A nanobody against the chloroplast ATP synthase delta chain, one step at a time

The target is the delta chain of chloroplast ATP synthase from a green alga (Chlorophyta).

Target sequence: MLAAKSIAGPRAFKASAVRAAPKAGRRTVVVMARKNEVSESYAKALVELADEKGKLEAVHADVDAVAGLMKENAKLSALIMNPVVESDKKRAVLAKIAKEAGFQQYTINWLNLLVEKDRLSLVPEICECFEDLYCQMTDTQVATLRSAVKLEQEQQFLIAKKLQELTGSKNIKLKPVIDSSLIAGFVVEYGSSQIDLSVRGQIERVADQLTKEMTAKLS

Starting nanobody: QVQLVESGGGLVQAGGSLRLSCAASESLFSRSIMGWFRQAPGPEREFVATINTGDGSTYYRNSVKGRFTISRDNAKNTVYLQMNNMKPEDTAVYYCAAALYSSGRSGYPEYYWGQGTQVTVSS

Computed backbone of the complex, before any changes:
Amino acid sequence: MLAAKSIAGPRAFKASAVRAAPKAGRRTVVVMARKNEVSESYAKALVELADEKGKLEAVHADVDAVAGLMKENAKLSALIMNPVVESDKKRAVLAKIAKEAGFQQYTINWLNLLVEKDRLSLVPEICECFEDLYCQMTDTQVATLRSAVKLEQEQQFLIAKKLQELTGSKNIKLKPVIDSSLIAGFVVEYGSSQIDLSVRGQIERVADQLTKEMTAKLS
Amino acid sequence: QVQLVESGGGLVQAGGSLRLSCAASESLFSRSIMGWFRQAPGPEREFVATINTGDGSTYYRNSVKGRFTISRDNAKNTVYLQMNNMKPEDTAVYYCAAALYSSGRSGYPEYYWGQGTQVTVSS
Repeated sequence: MLAAKSIAGPRAFKASAVRAAPKAGRRTVVVMARKNEVSESYAKALVELADEKGKLEAVHADVDAVAGLMKENAKLSALIMNPVVESDKKRAVLAKIAKEAGFQQYTINWLNLLVEKDRLSLVPEICECFEDLYCQMTDTQVATLRSAVKLEQEQQFLIAKKLQELTGSKNIKLKPVIDSSLIAGFVVEYGSSQIDLSVRGQIERVADQLTKEMTAKLS
Repeated sequence: QVQLVESGGGLVQAGGSLRLSCAASESLFSRSIMGWFRQAPGPEREFVATINTGDGSTYYRNSVKGRFTISRDNAKNTVYLQMNNMKPEDTAVYYCAAALYSSGRSGYPEYYWGQGTQVTVSS
């Protein structure tokens, strides 16, 4: 374990170097920064290994499946994240999941490392870090597609193409969300931007224009 | 990294036939809905046909049904568009596209596009 000063290899990332940015008013952030650094380190190690071995897409699918299980299965999540549960039991459960899902050996080894280091409570955060790194490495823009009804596949292709043109990103990942408040049409949200082509949005723009015209006349 | 490569475009006489090919990487092909879109000068890009590379199910724009056939070759990770009885209005740049599905929490697709191949139908 302490011969695992290769763990100290992640100290090449040194918490102090990561915290060089201005951090006014941040006493609790120091604790959070350490947690974030640990989660980022585990995610980065797996991303880099998977990329080096030509398995980035397969490992990404595995990490995504783990994140989904943690979110959707409260009993499983509680078992895995509970520090009182024996490591051997956690390994057995994860091994069964890995076998049934067909996880890459790199993913399995990574999960076992998290058990060994008592880091399973960080899995949701680590998976988020992995997704961020994956999208950066693959030049992928994530966007949310809100619509009142499910859009057809061919419409989603065309929306993704328009987003690719607008953002300049190589790839687009669309997350469809049903939002009946839109009445009809759709809204695309990406980063801090949005494109609102919904009927609700059109009604609001007309109402705003009328208010503006009335205010100008009363001035 | 190039993931979709179109080929087979060119000039054809009205009533003739042409076959387009789209080669994909294995990882992209195996879990995708793939298809063809086209763009003539002026109008926006329009749907032509799609195929689910897993179960082989197909879907076509009404104006090409009976004339165009989308198909796949899993051994070559390639999707084909066989275009028969071509008309001048089929003249366009044809683009291959793929929606790659993954499992789990982010099982929403990633969208990929090829660079396009010109198809011209002379009268």

The structures are models, and every effect on binding reported here comes from a computed score of the interface, not from a laboratory measurement.

The first step took the starting design as the running best and made two mutations, I33->L in CDR1 and Y111->E in CDR3. For the binder carrying I33->L + Y111->E, the association with the target was predicted to be strongly disfavored relative to the running best. In the starting design, I33 sat against the target's Q153, while Y111 lay over Q156, F157, A160 and L174, hydrogen-bonded to Q153 and Q156, and paired backbone to backbone with I172. The variant could not be placed on the target with any confidence, so its new contacts cannot be described. A likely reason is that glutamate put a negative charge where an aromatic ring had rested on largely apolar residues. The share owed to I33->L is unknown, and the starting design was kept.

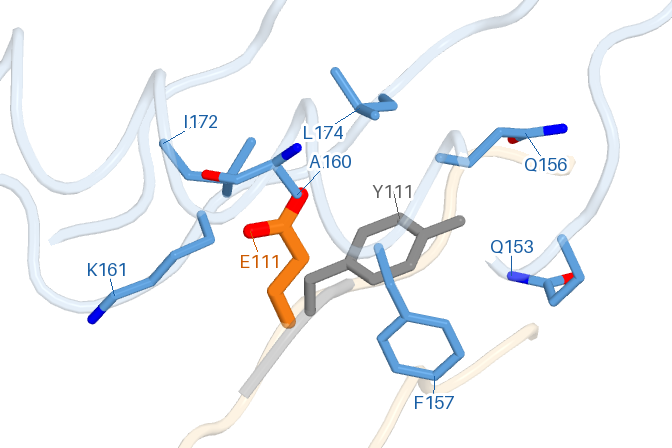
Close-up of Y111->E, with the old side chain in gray, the new one in orange and target residues including Q153, Q156, F157, A160 and L174 in blue. Dashes in these pictures mark polar contacts in a single prediction; only those that persist from model to model count as bonds in the text.

The second step again worked on the starting design, with P109->F and Y111->F, both in CDR3. For binding to the target, P109->F + Y111->F was predicted to be inconsequential. F111 lost the tyrosine's hydrogen bonds to Q153 and Q156 but kept its packing on Q156, F157, A160 and L174 and its backbone pairing with I172. F109 kept the proline's backbone pairing with L174 and added packing on P176. The ring at 111 probably preserved most of what mattered there. The pose moved somewhat, and E110 lost its hydrogen bond to the target's Y134. The starting design stayed in place.

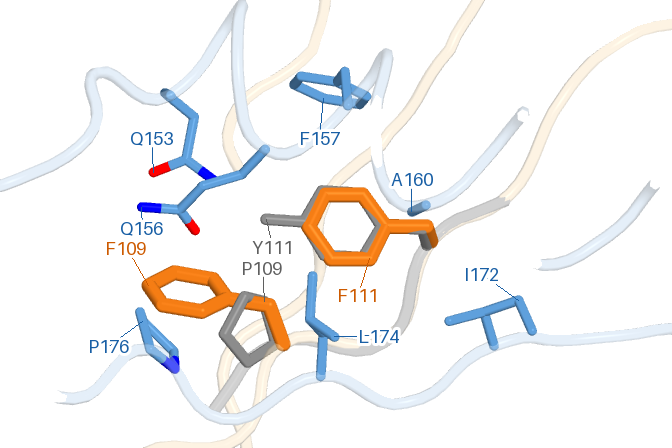
Close-up of P109->F + Y111->F, with target residues including Q156, F157, A160, L174 and P176.

The third step tried I33->W in CDR1 with A99->L in CDR3, on the same starting design. The I33->W + A99->L variant is predicted to show much weaker binding than the running best. Before the change, I33 rested on Q153 and A99 on F157. Here too the model gave no trustworthy placement for the variant. Both mutations enlarged side chains already against the target, so crowding is a plausible cause, but the step cannot say which one did the damage. Neither was carried forward.

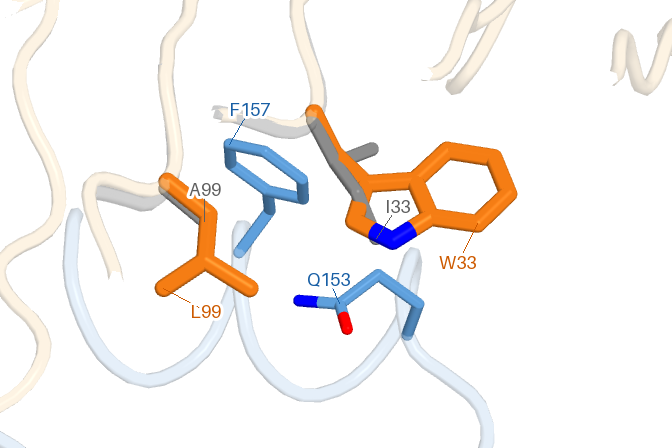
Close-up of I33->W + A99->L, with target residues Q153 and F157.

The fourth step made G104->A and P109->T, both in CDR3, on the starting design. The G104->A + P109->T variant was predicted to gain affinity for the target. G104 had made only glancing contact with D64 and A65. In the variant, A104 packed on C127, and its backbone hydrogen-bonded to D64 and K71. T109 held the same backbone pairing with L174 that the proline had. The pose shifted as well, bringing the binder's R31 into a salt bridge with D64 and taking E110 away from E57, a residue of like charge. The small methyl group at 104 may have helped by filling space near C127, though the two mutations were not separated. Both were carried forward.

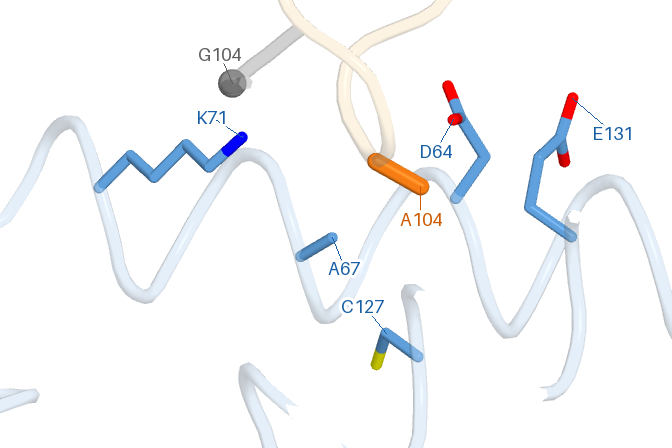
Close-up of G104->A, with target residues D64, A67, K71, C127 and E131.

The fifth step built on that new running best with T109->I and Y111->K in CDR3. T109->I + Y111->K: a much worse binder, by prediction. I109 kept the backbone pairing with L174 and gained packing on P176. K111 kept hydrogen bonds to Q153 and Q156 and the backbone pairing with I172, but no longer packed on L174. Away from the mutations, I33 lost F157 and R45 lost L158. A charged, flexible lysine is probably a poor substitute for an aromatic ring in this apolar spot. The running best did not change.

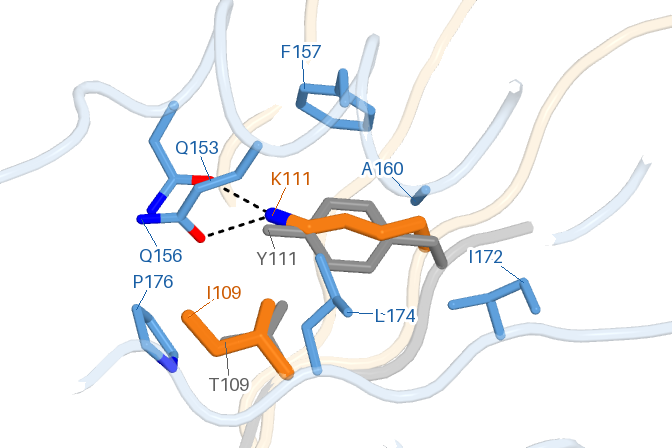
Close-up of T109->I + Y111->K, with target residues including Q156, F157, A160, L174 and P176.

The sixth step combined A98->V and S106->V, again in CDR3. It was the A98->V + S106->V variant whose binding was assessed, and that binding was predicted to be on par with that of the running best. Residue 98 only grazed F157 before and after. S106 had touched K71 and K175 lightly, and V106 packed more firmly on K71. That packing probably added little, since valine offers nothing to a lysine's charge. The running best was retained.

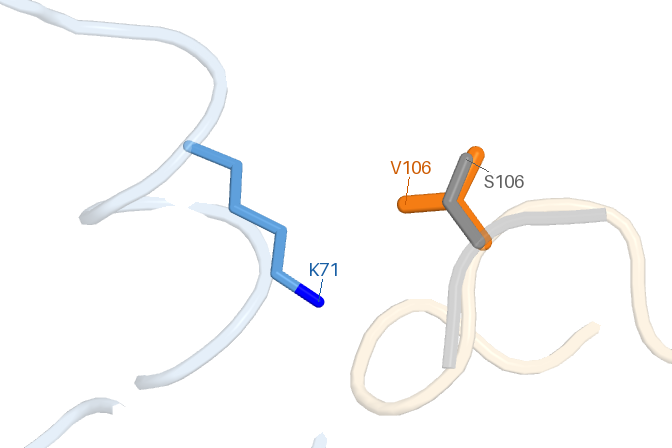
Close-up of S106->V, with target residue K71.

The seventh step paired T53->R in CDR2 with R105->S in CDR3. For the binder carrying T53->R + R105->S, the association with the target was predicted to be favored over the running best. R105 had packed on E128 and E131 and formed a salt bridge with D132. S105 gave all of that up for a hydrogen bond to K173. Residue 53 had no steady contact with the target as threonine or as arginine. Elsewhere, V2 came to pack on E57 and S103 on A67, while I33 lost F157. These contacts do not clearly explain the gain, and its source could be either mutation. Both were carried forward.

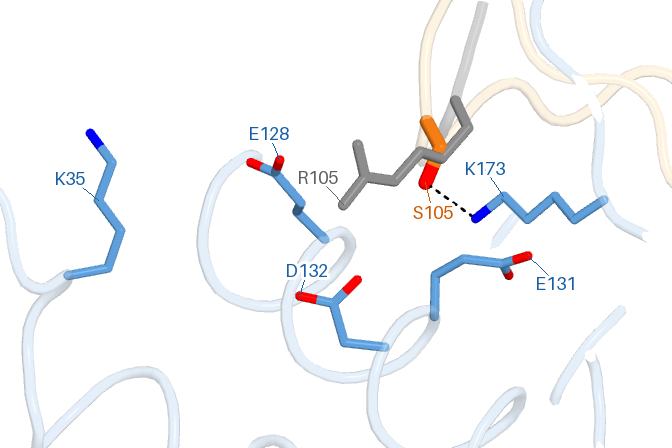
Close-up of R105->S, with target residues K35, E128, E131, D132 and K173.

The eighth step tested A104->S and Y108->D in CDR3. For binding to the target, A104->S + Y108->D was predicted to be inconsequential. S104 added a side-chain hydrogen bond to D64 and packing on A67, but lost C127. Y108 had packed on V142, K173, L174 and K175; D108 kept only the two lysines and formed a salt bridge with K175. The new charge pairing may have roughly paid for the lost aromatic surface. The running best stood.

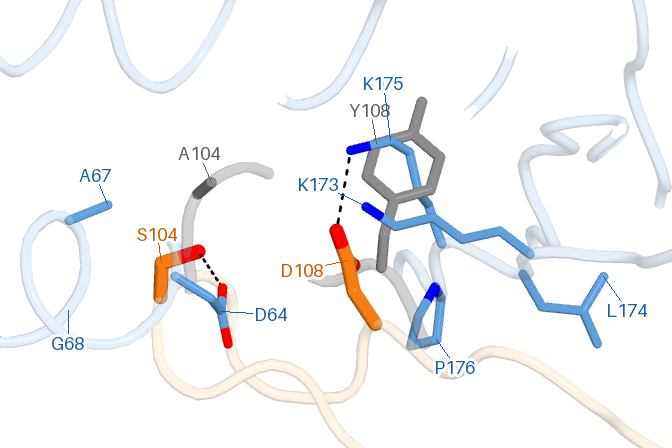
Close-up of A104->S + Y108->D, with target residues including D64, A67, K173 and K175.

The ninth step joined R31->F in CDR1 to G107->D in CDR3. The R31->F + G107->D variant is expected to show much weaker predicted binding than the running best. R31 had packed on A61 and formed a salt bridge with D64, and F31 made no steady contact at all. D107 gained a salt bridge with K71, where the glycine had only brushed L174, K175 and P176. The pose shifted, and Y101 lost its hydrogen bond to Q153. Losing the positive charge opposite D64 is a reasonable explanation, though G107->D may have contributed. Neither mutation was kept.

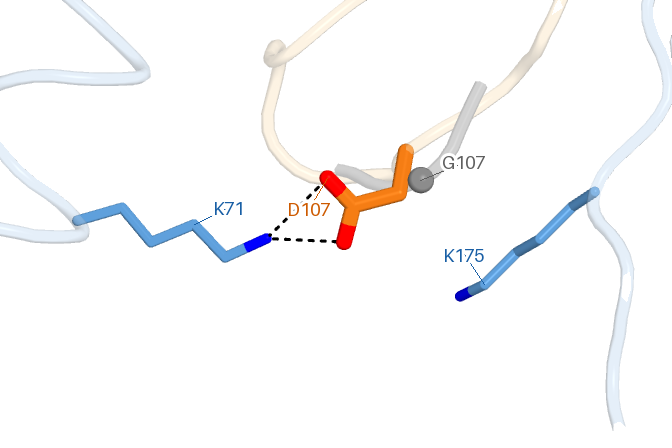
Close-up of G107->D, with target residues K71 and K175.

The tenth step introduced two large aromatic residues in CDR3, A97->W and S106->Y. The A97->W + S106->Y variant was predicted to lose a great deal of affinity for the target. W97 still packed on F157, as the alanine had, and Y106 reached E72. But the pose moved, and F37 and R45 both came away from L158. R45 found a salt bridge with E165 instead. The added bulk probably forced the framework off its place, with either residue a possible culprit. The running best was unchanged.

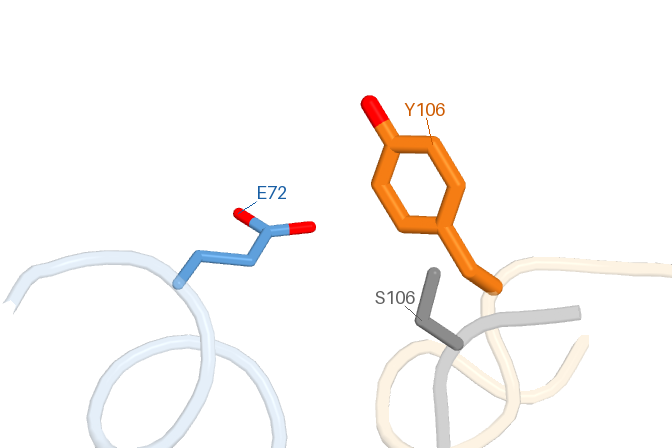
Close-up of S106->Y, with target residue E72.

The eleventh step made G107->W and Y111->M in CDR3. G107->W + Y111->M: a worse binder, by prediction. W107 packed on K150, Q156 and P176 and hydrogen-bonded to Q156. M111 kept Q156, F157, A160 and the backbone pairing with I172, but lost L174 and the tyrosine's hydrogen bonds. Methionine is apolar yet lacks a flat ring, which may be why it fell short, although G107->W could share the blame. Neither was adopted.

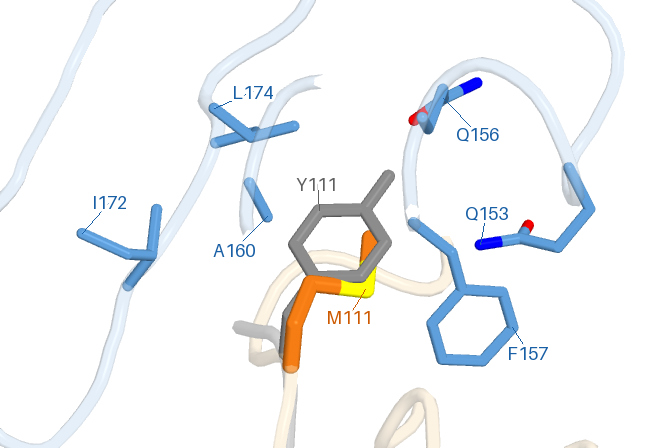
Close-up of Y111->M, with target residues including Q153, Q156, F157, A160 and L174.

The twelfth step changed neighbors in CDR3, T109->Y and E110->Q. It was the T109->Y + E110->Q variant whose binding was assessed, and that binding was predicted to be on par with that of the running best. Y109 kept the backbone pairing with L174. Q110 still packed on K173 and no longer placed a negative charge near E131. Against that, Y101 lost its hydrogen bond to Q153 and Y112 its packing on N171, which may have offset any relief. The running best remained.

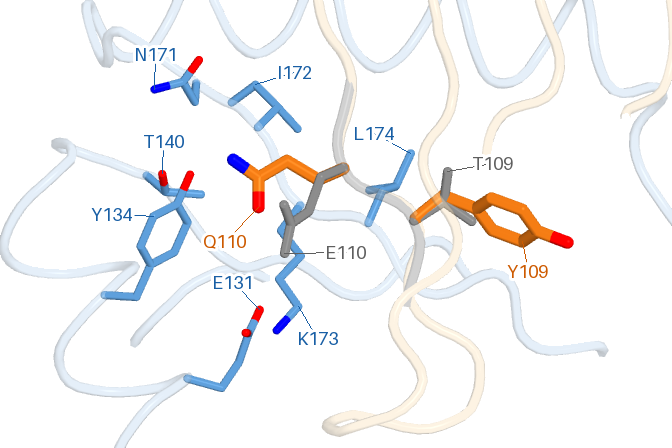
Close-up of T109->Y + E110->Q, with target residues including E131, K173 and L174.

The thirteenth step brought back Y111->F, now alongside S102->R in CDR3. For the binder carrying S102->R + Y111->F, the association with the target was predicted to be strongly disfavored relative to the running best. S102 had only skimmed D64 and E131, whereas R102 formed salt bridges with both and contacted H60. F111 again kept the ring's packing and lost its hydrogen bonds. S103 lost its packing on A67 and its backbone hydrogen bond to K71. Because Y111->F had been tolerated in the second step, suspicion falls on S102->R, though the rest of the binder had changed since. The running best held.

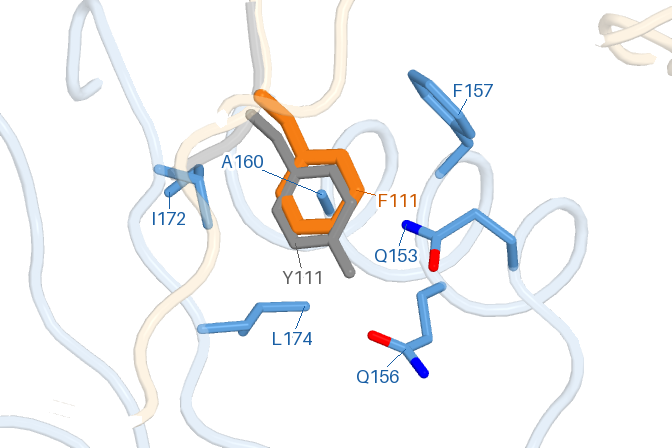
Close-up of Y111->F, with target residues including Q153, Q156, F157, A160 and L174.

The fourteenth step made R31->Q in CDR1 and S102->K in CDR3. For binding to the target, R31->Q + S102->K was predicted to be very harmful. Q31 lost both A61 and the salt bridge with D64, and K102 came only loosely near H60 and D64. S103 lost A67, A104 lost C127, and S105 lost its hydrogen bond to K173. Neutral glutamine cannot replace arginine's charge opposite D64, which probably accounts for part of the loss. Neither mutation was kept.

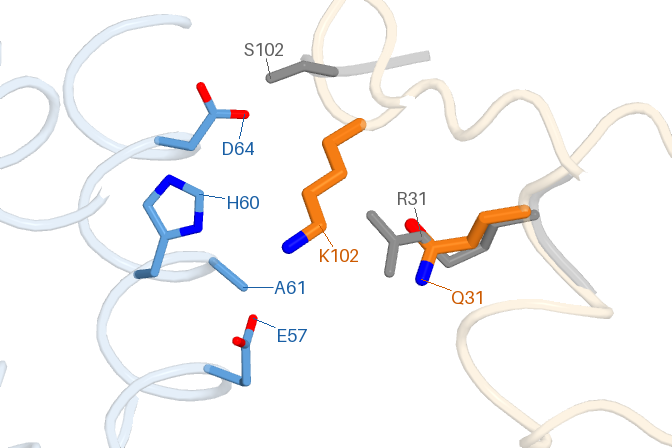
Close-up of R31->Q + S102->K, with target residues E57, H60, A61 and D64.

The fifteenth step tried A99->G and S103->N in CDR3. The A99->G + S103->N variant is predicted to show binding on par with the running best. G99 had only slight contact with F157, where the alanine had packed. N103 kept the backbone hydrogen bonds to D64 and K71, and its side chain added hydrogen bonds to D64 and packing on G68. Y101 lost its hydrogen bond to Q153. The extra polar contacts at 103 may have balanced the thinner packing at 99. The running best went on unaltered.

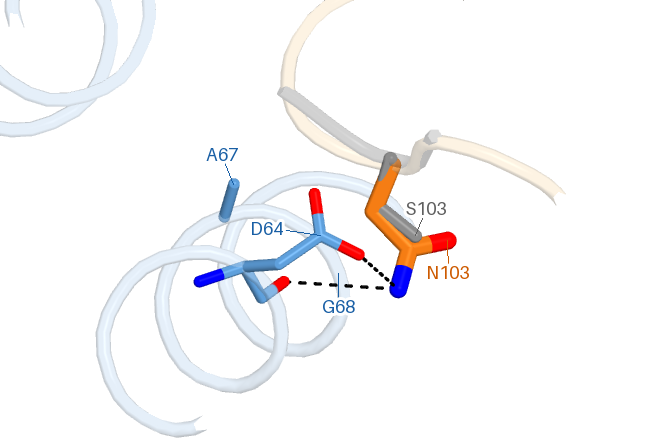
Close-up of S103->N, with target residues D64, A67 and G68.

The sixteenth step made L28->I in CDR1 and E110->T in CDR3. The L28->I + E110->T variant was predicted to gain affinity for the target. Residue 28 had no steady contact before or after. E110 had packed on K173 with its charge close to E131, while T110 touched T140, N171, I172 and K173 only lightly. Q1 gained a backbone hydrogen bond to E57, and V2 lost its packing there. Removing the negative charge near E131 may have helped, but E110->Q, made alongside T109->Y, removed it too without a gain, so charge alone may not be the full account. Both mutations were carried forward.

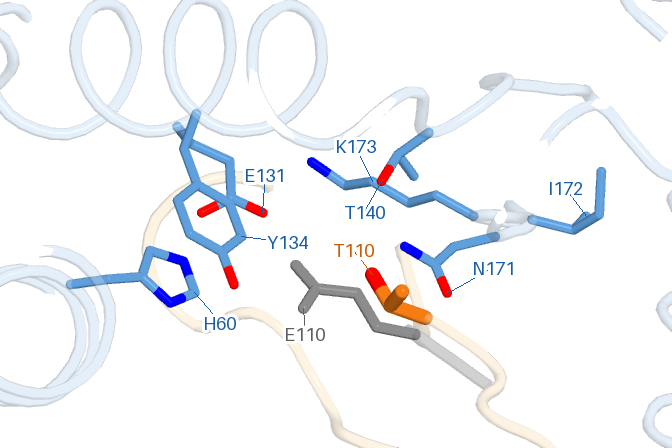
Close-up of E110->T, with target residues including E131, T140, N171 and K173.

That last variant is the overall best, predicted to bind far better than the starting design. It carries L28->I, T53->R, G104->A, R105->S, P109->T and E110->T.

Final nanobody: QVQLVESGGGLVQAGGSLRLSCAASESIFSRSIMGWFRQAPGPEREFVATINRGDGSTYYRNSVKGRFTISRDNAKNTVYLQMNNMKPEDTAVYYCAAALYSSASSGYTTYYWGQGTQVTVSS

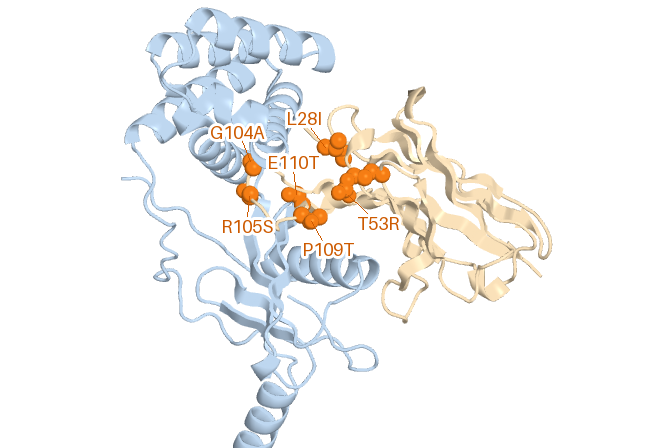
The whole final complex, with the target in pale blue, the binder in pale orange and the side chains that differ from the start as orange spheres.

What the predictions favor is a binder whose CDR3 lies along the target's 171 to 175 strand while its aromatic residues cover the helix around F157. Position 111 wants an aromatic ring: tyrosine was never bettered, phenylalanine was tolerated once, and the variants with glutamate, lysine or methionine all fared worse. F37 and W113 also pack on F157, though neither was varied. Position 31 seems to want arginine, for D64; both replacements came with large predicted losses, each alongside another mutation. Positions 33, 97 and 99 sit close to the target, and every variant that enlarged 97 or 99, or changed 33, did much worse, so small residues at 97 and 99 and isoleucine at 33 look safest.

At 104, a small residue that lets the backbone reach D64 is favored, with alanine and serine about equal. Position 109 works mainly through its backbone pairing with L174 and accepted several side chains. At 110, neutral threonine was part of a gain and glutamine was neutral in effect, so a negative charge there seems unnecessary. Position 102 is best left as serine, since both steps that placed a positive charge there failed badly despite the acidic residues nearby. The broader caution is that a new salt bridge or added bulk did not reliably improve predicted binding when the surrounding fit was disturbed.